# An antibody Fv against a sterol glucosyltransferase GRAM domain

The target was the GRAM domain of sterol 3-beta-glucosyltransferase from Aspergillus oryzae.

Target sequence: RFRAHFALPSTERLQATYYAYLHRVLPLYGKIYISQKKLCFRSLIPGTRTKLILPLKDIENVEKEKGFRFGYQGLVIIIRGHEELFFEFNTADARDDCAVTVHQ

Starting binder: VH: EVQLVQSGAEVKKPGSSVKVSCKASGGTFRLSAISWVRQAPGQGLEWMGVIAPKYGEKDYAQKFQGRVTITADESTSTAYMELSSLRSEDTAVYYCARSDRPYRPDLFAYWGQGTLVTVSS VL: NFMLTQPHSVSESPGKTVTISCTRSSGSIDGNYVQWYQQRPGSAPTTVIYRDNKRLSGVPDRFSGSIDSSSNSASLTISGLKTEDEADYYCQSLEYPPFGVVFGGGTKLTVL

Modelled complex:
Amino acid sequence: RFRAHFALPSTERLQATYYAYLHRVLPLYGKIYISQKKLCFRSLIPGTRTKLILPLKDIENVEKEKGFRFGYQGLVIIIRGHEELFFEFNTADARDDCAVTVHQ
Amino acid sequence: EVQLVQSGAEVKKPGSSVKVSCKASGGTFRLSAISWVRQAPGQGLEWMGVIAPKYGEKDYAQKFQGRVTITADESTSTAYMELSSLRSEDTAVYYCARSDRPYRPDLFAYWGQGTLVTVSS
Amino acid sequence: NFMLTQPHSVSESPGKTVTISCTRSSGSIDGNYVQWYQQRPGSAPTTVIYRDNKRLSGVPDRFSGSIDSSSNSASLTISGLKTEDEADYYCQSLEYPPFGVVFGGGTKLTVL
């Protein structure tokens, strides 16, 4: 369950989920969860335990970017303090929908 | 402004190893990706590998897998490339190159001055 | 596994325009960004163009980059040529999977 994966309070309502690759240098397949106040990610690759939780209020902007593979679409999450996260989606529709949801 | 300053030229014998340093100033070292690129005399550019210091994640070109080790030290903002089992064909200028985005390690914005490594008997 | 093929040399007169091509042998040129680097004799490379067509800060606007999907190639165009533009120019793109950085063979630009 969303809240159990990230130890979030019962008042944190899930709004959308997306399958995506988190890039640090190399892609890591996983699932994005967007709630009222958080953007969360967990890896889905067996044997990996990568999780992150990002308050939406800390996001300054999002930008479109190319993925590593032809046809894949990237979204850069720009965080207050100059840190950036990069997510790669296999469709533009999923990437664009995620970008809209982050702004809301 | 970001600057990359590399260690001085080296002369090495076949079969030995060399370790070249690349000290970064300016920008945020932990949020970057540092690649190593070499250029043999009169030849083009050849990518060797990359490290992202924040994550300790690294990747090597297949040609150098098993001979190259790339490391980083955040406390000194310095990246290192070590090449072992040196041969005469490893004679080259070795460059470090920096991307300010670890997720786009292919976007080199800054280059070090280069380090000549000469391998001869 | 792909190659980026550049002409060995190009030349043109000061004030004129030159275009340096960079053709990808397999896979789509659109699939990843193309970068362009300038290397003057005895010096380290410097970045001119990144993300296909963006100039690095401090690069004159007479340098531009473009992509031609139909010929599967990228181009660096230098207008208003100056003698200081005489250098070797390299294109570069990303390979994945596995991750790799691929450079073109380089083009020597002579300004006559």

All structures and effects on binding described here came from computational prediction, not laboratory measurement.

## CDR-H3 and the light-chain loops

The first variant combined H:R104V and L:D52Q (H: and L: mark the binder's heavy and light chains, target residues have no prefix, and each chain is numbered sequentially). H:R104 had hydrogen-bonded to the backbone of target K66 and rested against F68, while L:D52 had formed a salt bridge with K66. The predicted effect on binding was strongly negative. No reliable complex emerged, perhaps because two holds on K66 went at once.

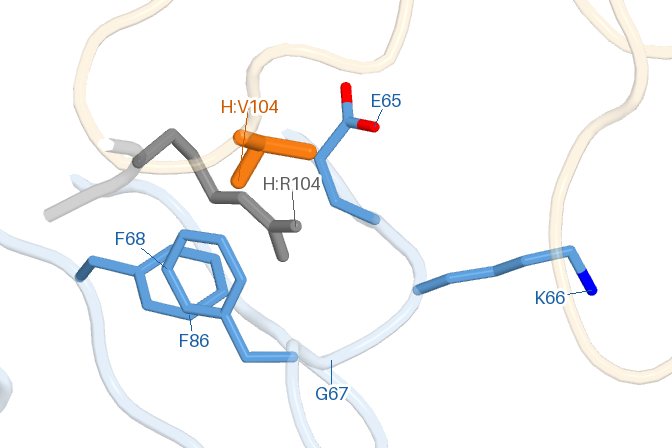
H:R104V is shown with the old side chain gray, the new one orange, and target residues including K66 and F68 blue. In every panel, a dashed line is a polar contact in that particular model; some don't hold up in repeat predictions, and the text doesn't count them.

H:R101Y and L:N32D changed an arginine salt-bridged to target E84 and an asparagine hydrogen-bonded to the F68 backbone. In short, predicted binding was far worse. The binder could not be placed with confidence. Both swaps made it more negative, which may have suited this glutamate-rich site poorly.

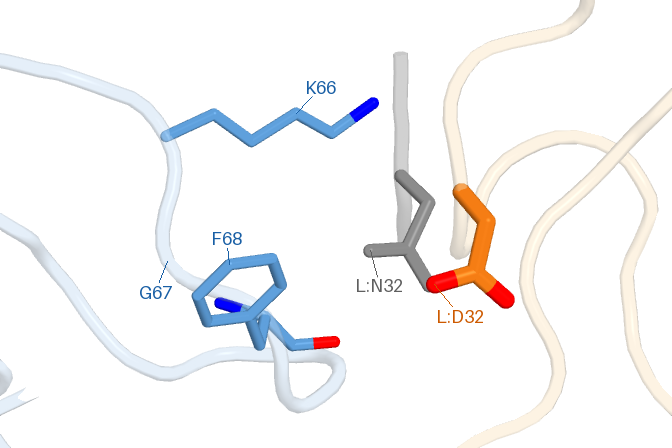
L:N32D is shown beside target K66, G67 and F68.

H:P102S came with L:Y33Q. The proline had grazed target R24 and V25, and the tyrosine had packed against and hydrogen-bonded to E65 and K66. Modelled engagement with the target faded. Serine remained peripheral, glutamine only brushed K66, and H:Y103 lost its hydrogen bonds to R24 and E84. Either the missing ring or a looser CDR-H3 could have been responsible.

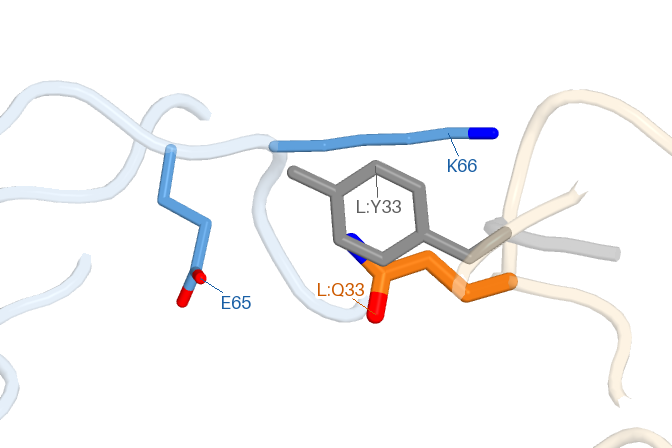
L:Y33Q is shown beside target E65 and K66.

L:Y96F removed the hydroxyl from a ring lying against target P27, F68 and R69. Relative to the baseline, the best design so far, this made an equivalent predicted binder. Phenylalanine kept the same neighbours, suggesting that the hydroxyl added little.

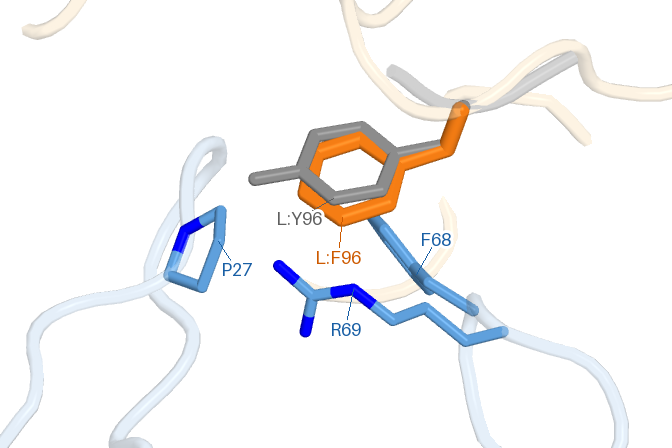
L:Y96F is shown beside target P27, F68 and R69.

H:K54R and H:R104Y replaced a lysine paired with target E83 and the arginine touching K66 and F68. The variant behaved as a compromised binder in the prediction. Its placement was too uncertain for contacts to explain why.

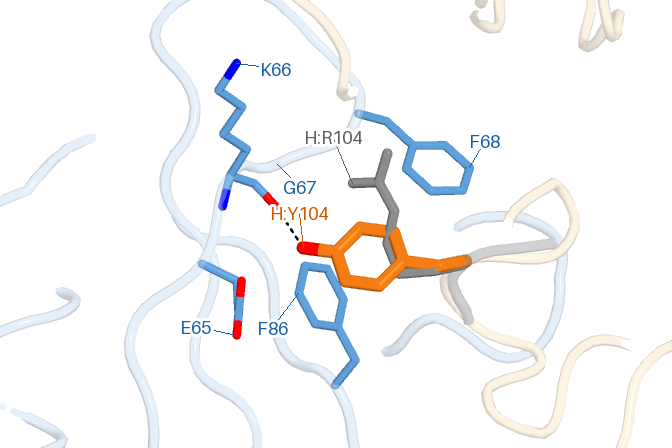
H:R104Y is shown beside target E65, K66, F68 and F86.

H:P102Q revisited the proline at the edge of target R24 and V25. The upshot was about the same predicted binding. Glutamine hydrogen-bonded to the H82 and E84 backbones, but H:Y103 lost its bonds to R24 and E84, so gains and losses may have cancelled. The starting design remained the baseline.

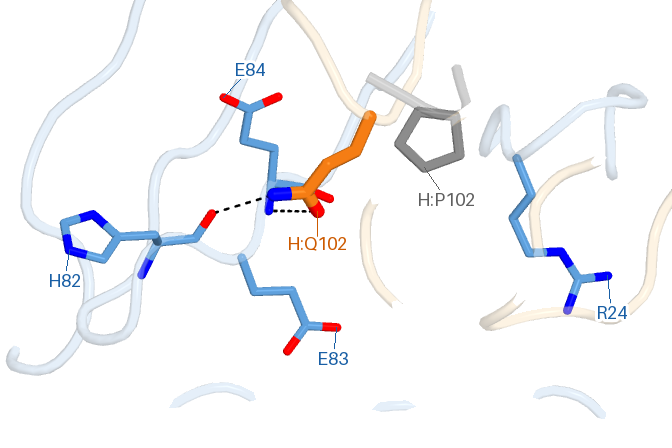
H:P102Q is shown beside target R24, H82, E83 and E84.

## Around target V25 and F68

H:D106E changed a residue with no steady target contact, and L:F99I replaced a ring resting on target L26 and F68. The predicted effect on binding was positive, and both swaps entered the baseline. Glutamate brushed F68, isoleucine settled against V25, and H:E57 gained a hydrogen bond to the L26 backbone. The fit along this loop may have improved, though neither swap was tested alone.

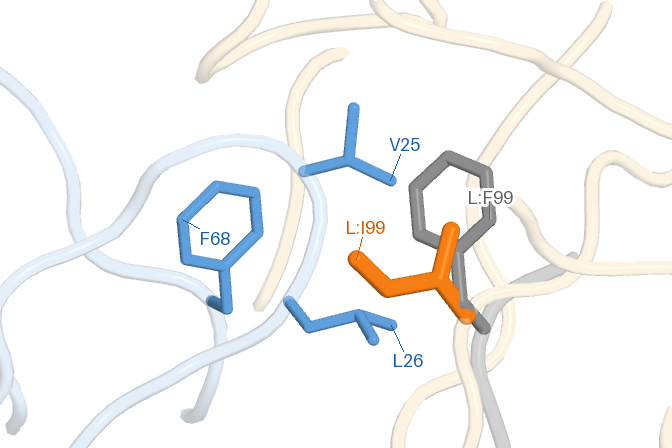
L:F99I is shown beside target V25, L26 and F68.

H:A52Y enlarged an alanine touching target V25, while L:Y96Q replaced the ring that now met H23, P27, F68 and R69. The short version was likely worse binding. The new tyrosine found no stable partner, glutamine kept only R69, and H:E57 lost its bonds to R24 and V25. Crowding in CDR-H2 and lost packing in CDR-L3 were both plausible causes.

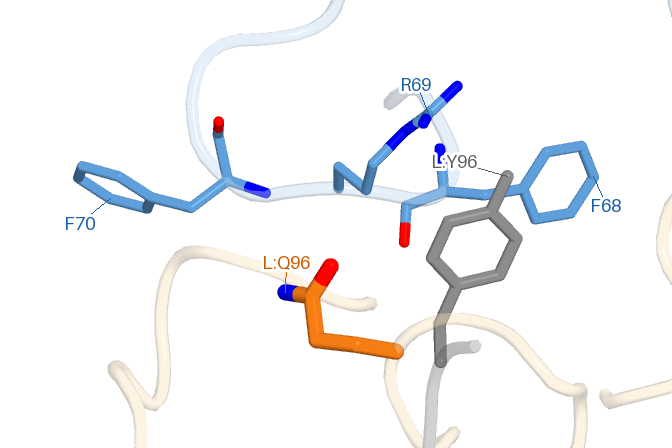
L:Y96Q is shown beside target F68, R69 and F70, with the old binder laid onto the new pose.

L:G31I and L:Y96R changed a glycine whose backbone bonded to that of target R69, and the same tyrosine. Predicted engagement intensified, and both swaps joined the baseline. Isoleucine packed against R69 and F70. Arginine stayed against F68 while hydrogen-bonding to H23 and the R24 and V25 backbones. Added nonpolar contact, arginine's long reach to backbone oxygens, or both may have helped.

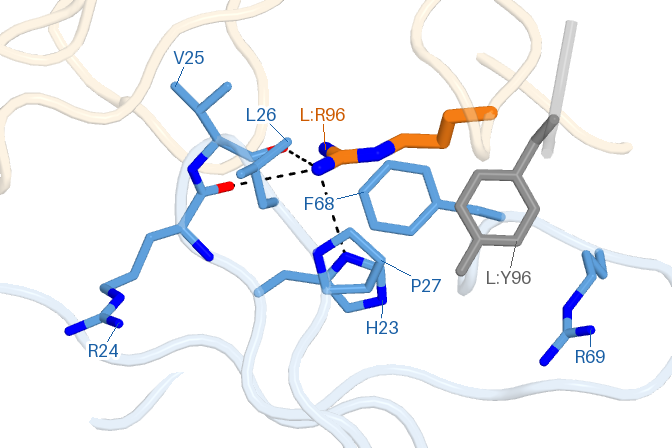
L:Y96R is shown beside target H23, R24, V25 and F68.

## Around target E65, E83 and E84

H:R104Y and L:Y33Q were next tried together. Both old residues had contacted target E65 and K66, and the arginine also F68. Relative to the baseline, the result was an equivalent predicted binder. Glutamine made no lasting contact, but the new tyrosine hydrogen-bonded to E65 and lay against F68 and F86, possibly compensating. Each swap had earlier appeared in a poorer variant, so context seemed to matter.

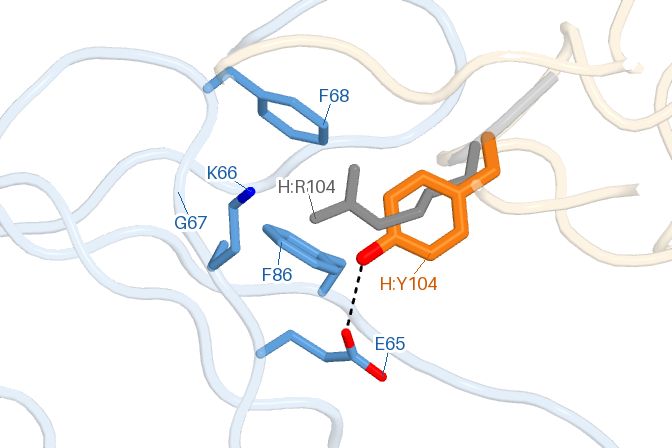
H:R104Y is shown beside target E65, F68 and F86.

H:Y103K came with L:D52G. The tyrosine had nestled against target H23, V76 and F86 and hydrogen-bonded to E84, and the aspartate had paired with K66. The variant was modelled as a severely compromised binder. No trustworthy pose was found, but a charged, flexible lysine was probably a poor substitute for a ring on this largely nonpolar patch.

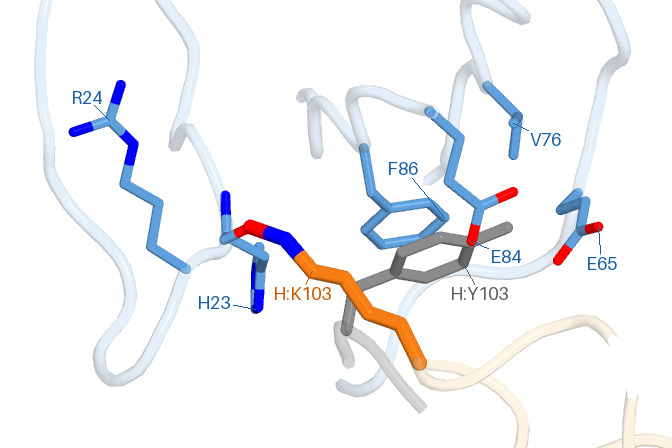
H:Y103K is shown beside target H23, V76, E84 and F86.

H:L31N and L:E95S changed a leucine lying against target E83 and a glutamate with no regular target partner. Predicted binding came out about the same. Asparagine only skimmed E83 and serine stayed unengaged, suggesting that neither position carried much load.

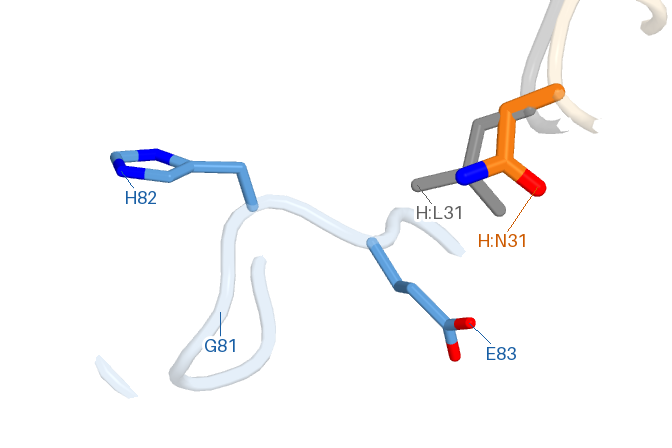
H:L31N is shown beside target G81, H82 and E83.

H:L31K put a positive charge in place of that leucine next to target E83. The predicted effect on binding was neutral. Lysine grazed G81 and E83 without forming a salt bridge, so a nearby opposite charge was apparently not enough.

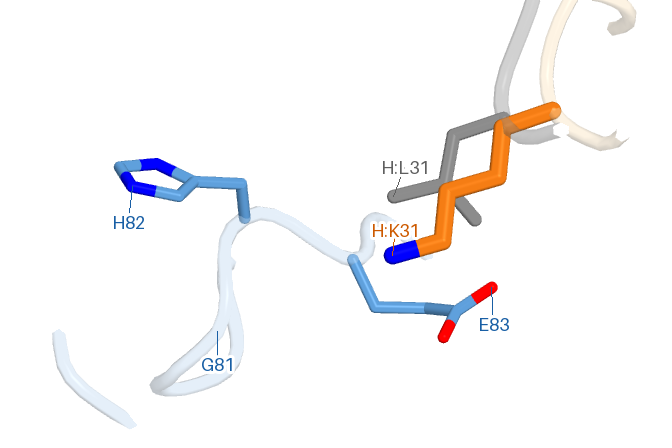
H:L31K is shown beside target G81, H82 and E83.

## CDR-L1 and CDR-L3 near target R69

L:I31E replaced the isoleucine resting on target R69 and F70. In brief, binding was likely worse. Glutamate made only glancing contact from G67 to F70. Despite the charge on R69, this spot seemed to reward nonpolar packing.

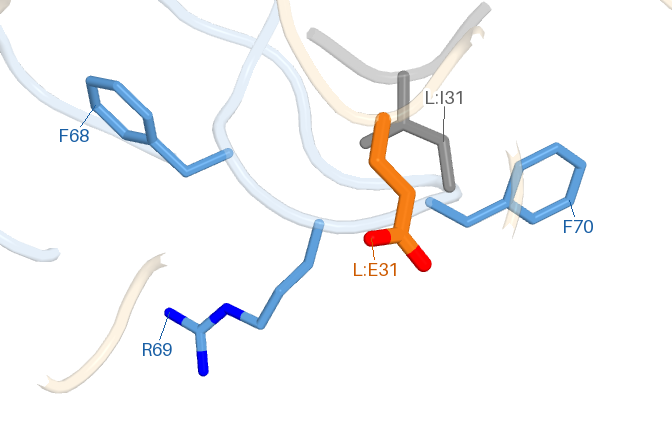
L:I31E is shown beside target F68, R69 and F70.

L:R96F replaced the arginine that bonded to target H23, R24 and V25 and touched F68. Modelled engagement remained steady. Phenylalanine lay against H23, P27, F68 and R69, apparently making up for lost hydrogen bonds with packing.

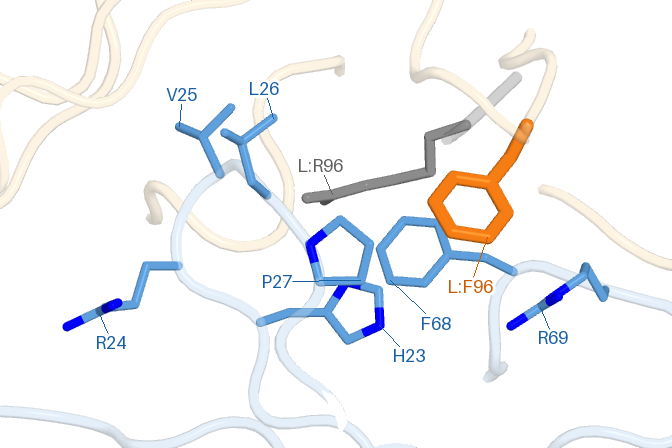
L:R96F is shown beside target H23, P27, F68 and R69.

## CDR-H2 near target R24 and V25

H:Y55H altered a ring that touched target R24 and hydrogen-bonded to E83, while L:D52G removed the aspartate paired with K66. Against the baseline, the binder was predicted to be equivalent. Histidine kept the R24 contact, and glycine had no steady partner. The K66 salt bridge thus looked dispensable here, pointing to H:Y103K as the likelier cause of the large drop when it accompanied L:D52G.

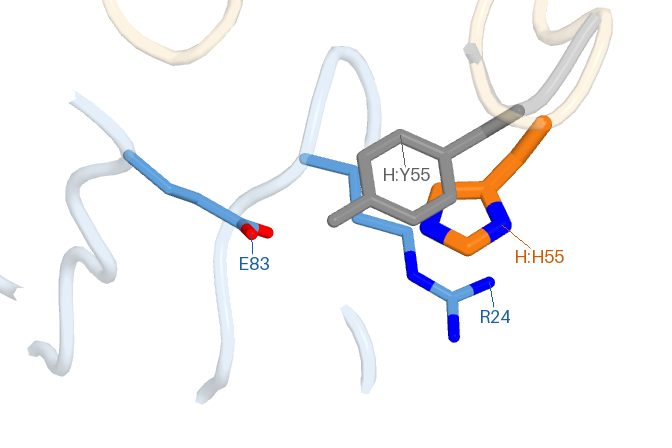
H:Y55H is shown beside target R24 and E83.

H:A52G trimmed an alanine that by now only grazed target V25. The variant behaved as an improved binder in the prediction and became the baseline. Glycine still just brushed V25. H:Y103 regained its backbone bond to R24, while L:R96 lost its bonds to H23 and R24. Extra room or flexibility may have helped, but the contacts did not explain the gain, since the H:Y103 bond had also returned in variants that were no better.

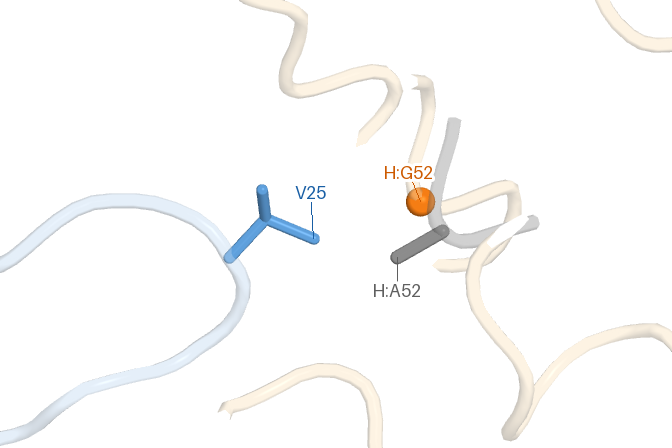
H:A52G is shown beside target V25.

## The whole interface

The best design carried H:A52G, H:D106E, L:G31I, L:Y96R and L:F99I. It had a confidently modelled interface and was predicted to bind far better than the start.

Final binder: VH: EVQLVQSGAEVKKPGSSVKVSCKASGGTFRLSAISWVRQAPGQGLEWMGVIGPKYGEKDYAQKFQGRVTITADESTSTAYMELSSLRSEDTAVYYCARSDRPYRPELFAYWGQGTLVTVSS VL: NFMLTQPHSVSESPGKTVTISCTRSSGSIDINYVQWYQQRPGSAPTTVIYRDNKRLSGVPDRFSGSIDSSSNSASLTISGLKTEDEADYYCQSLERPPIGVVFGGGTKLTVL

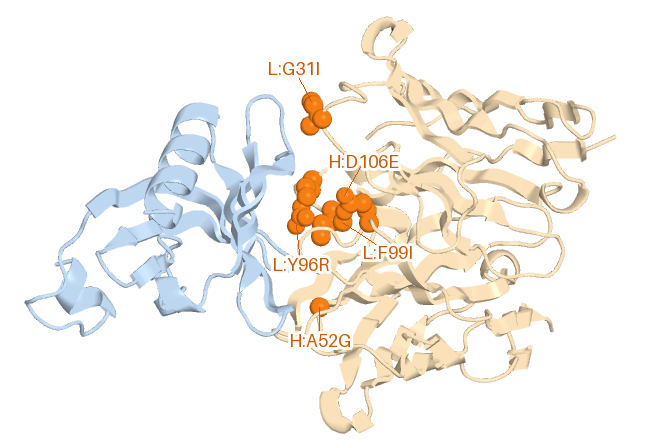
The final complex is shown with the target pale blue, the binder pale orange, and side chains that differ from the start as orange spheres.

The predictions favored an aromatic residue at H:103 against target H23 and F86, and positive charges at H:54, H:101, H:104 and L:51 facing E83, E84 and E65. Glutamate at H:57 held the R24 to L26 loop, while L:N32 and L:Y33 hydrogen-bonded along E65 to F68. These preferences rested on contacts and paired swaps rather than isolated tests.

Single swaps gave firmer support for glycine at H:52, a nonpolar side chain at L:31 against R69 and F70, and arginine or an aromatic ring at L:96. H:E106 and L:I99 were favored as a pair.

The predictions argued against glutamate at L:31 and, less directly, against lysine at H:103, valine at H:104, bulk at H:52, glutamine at L:96, and combining H:R101Y with L:N32D.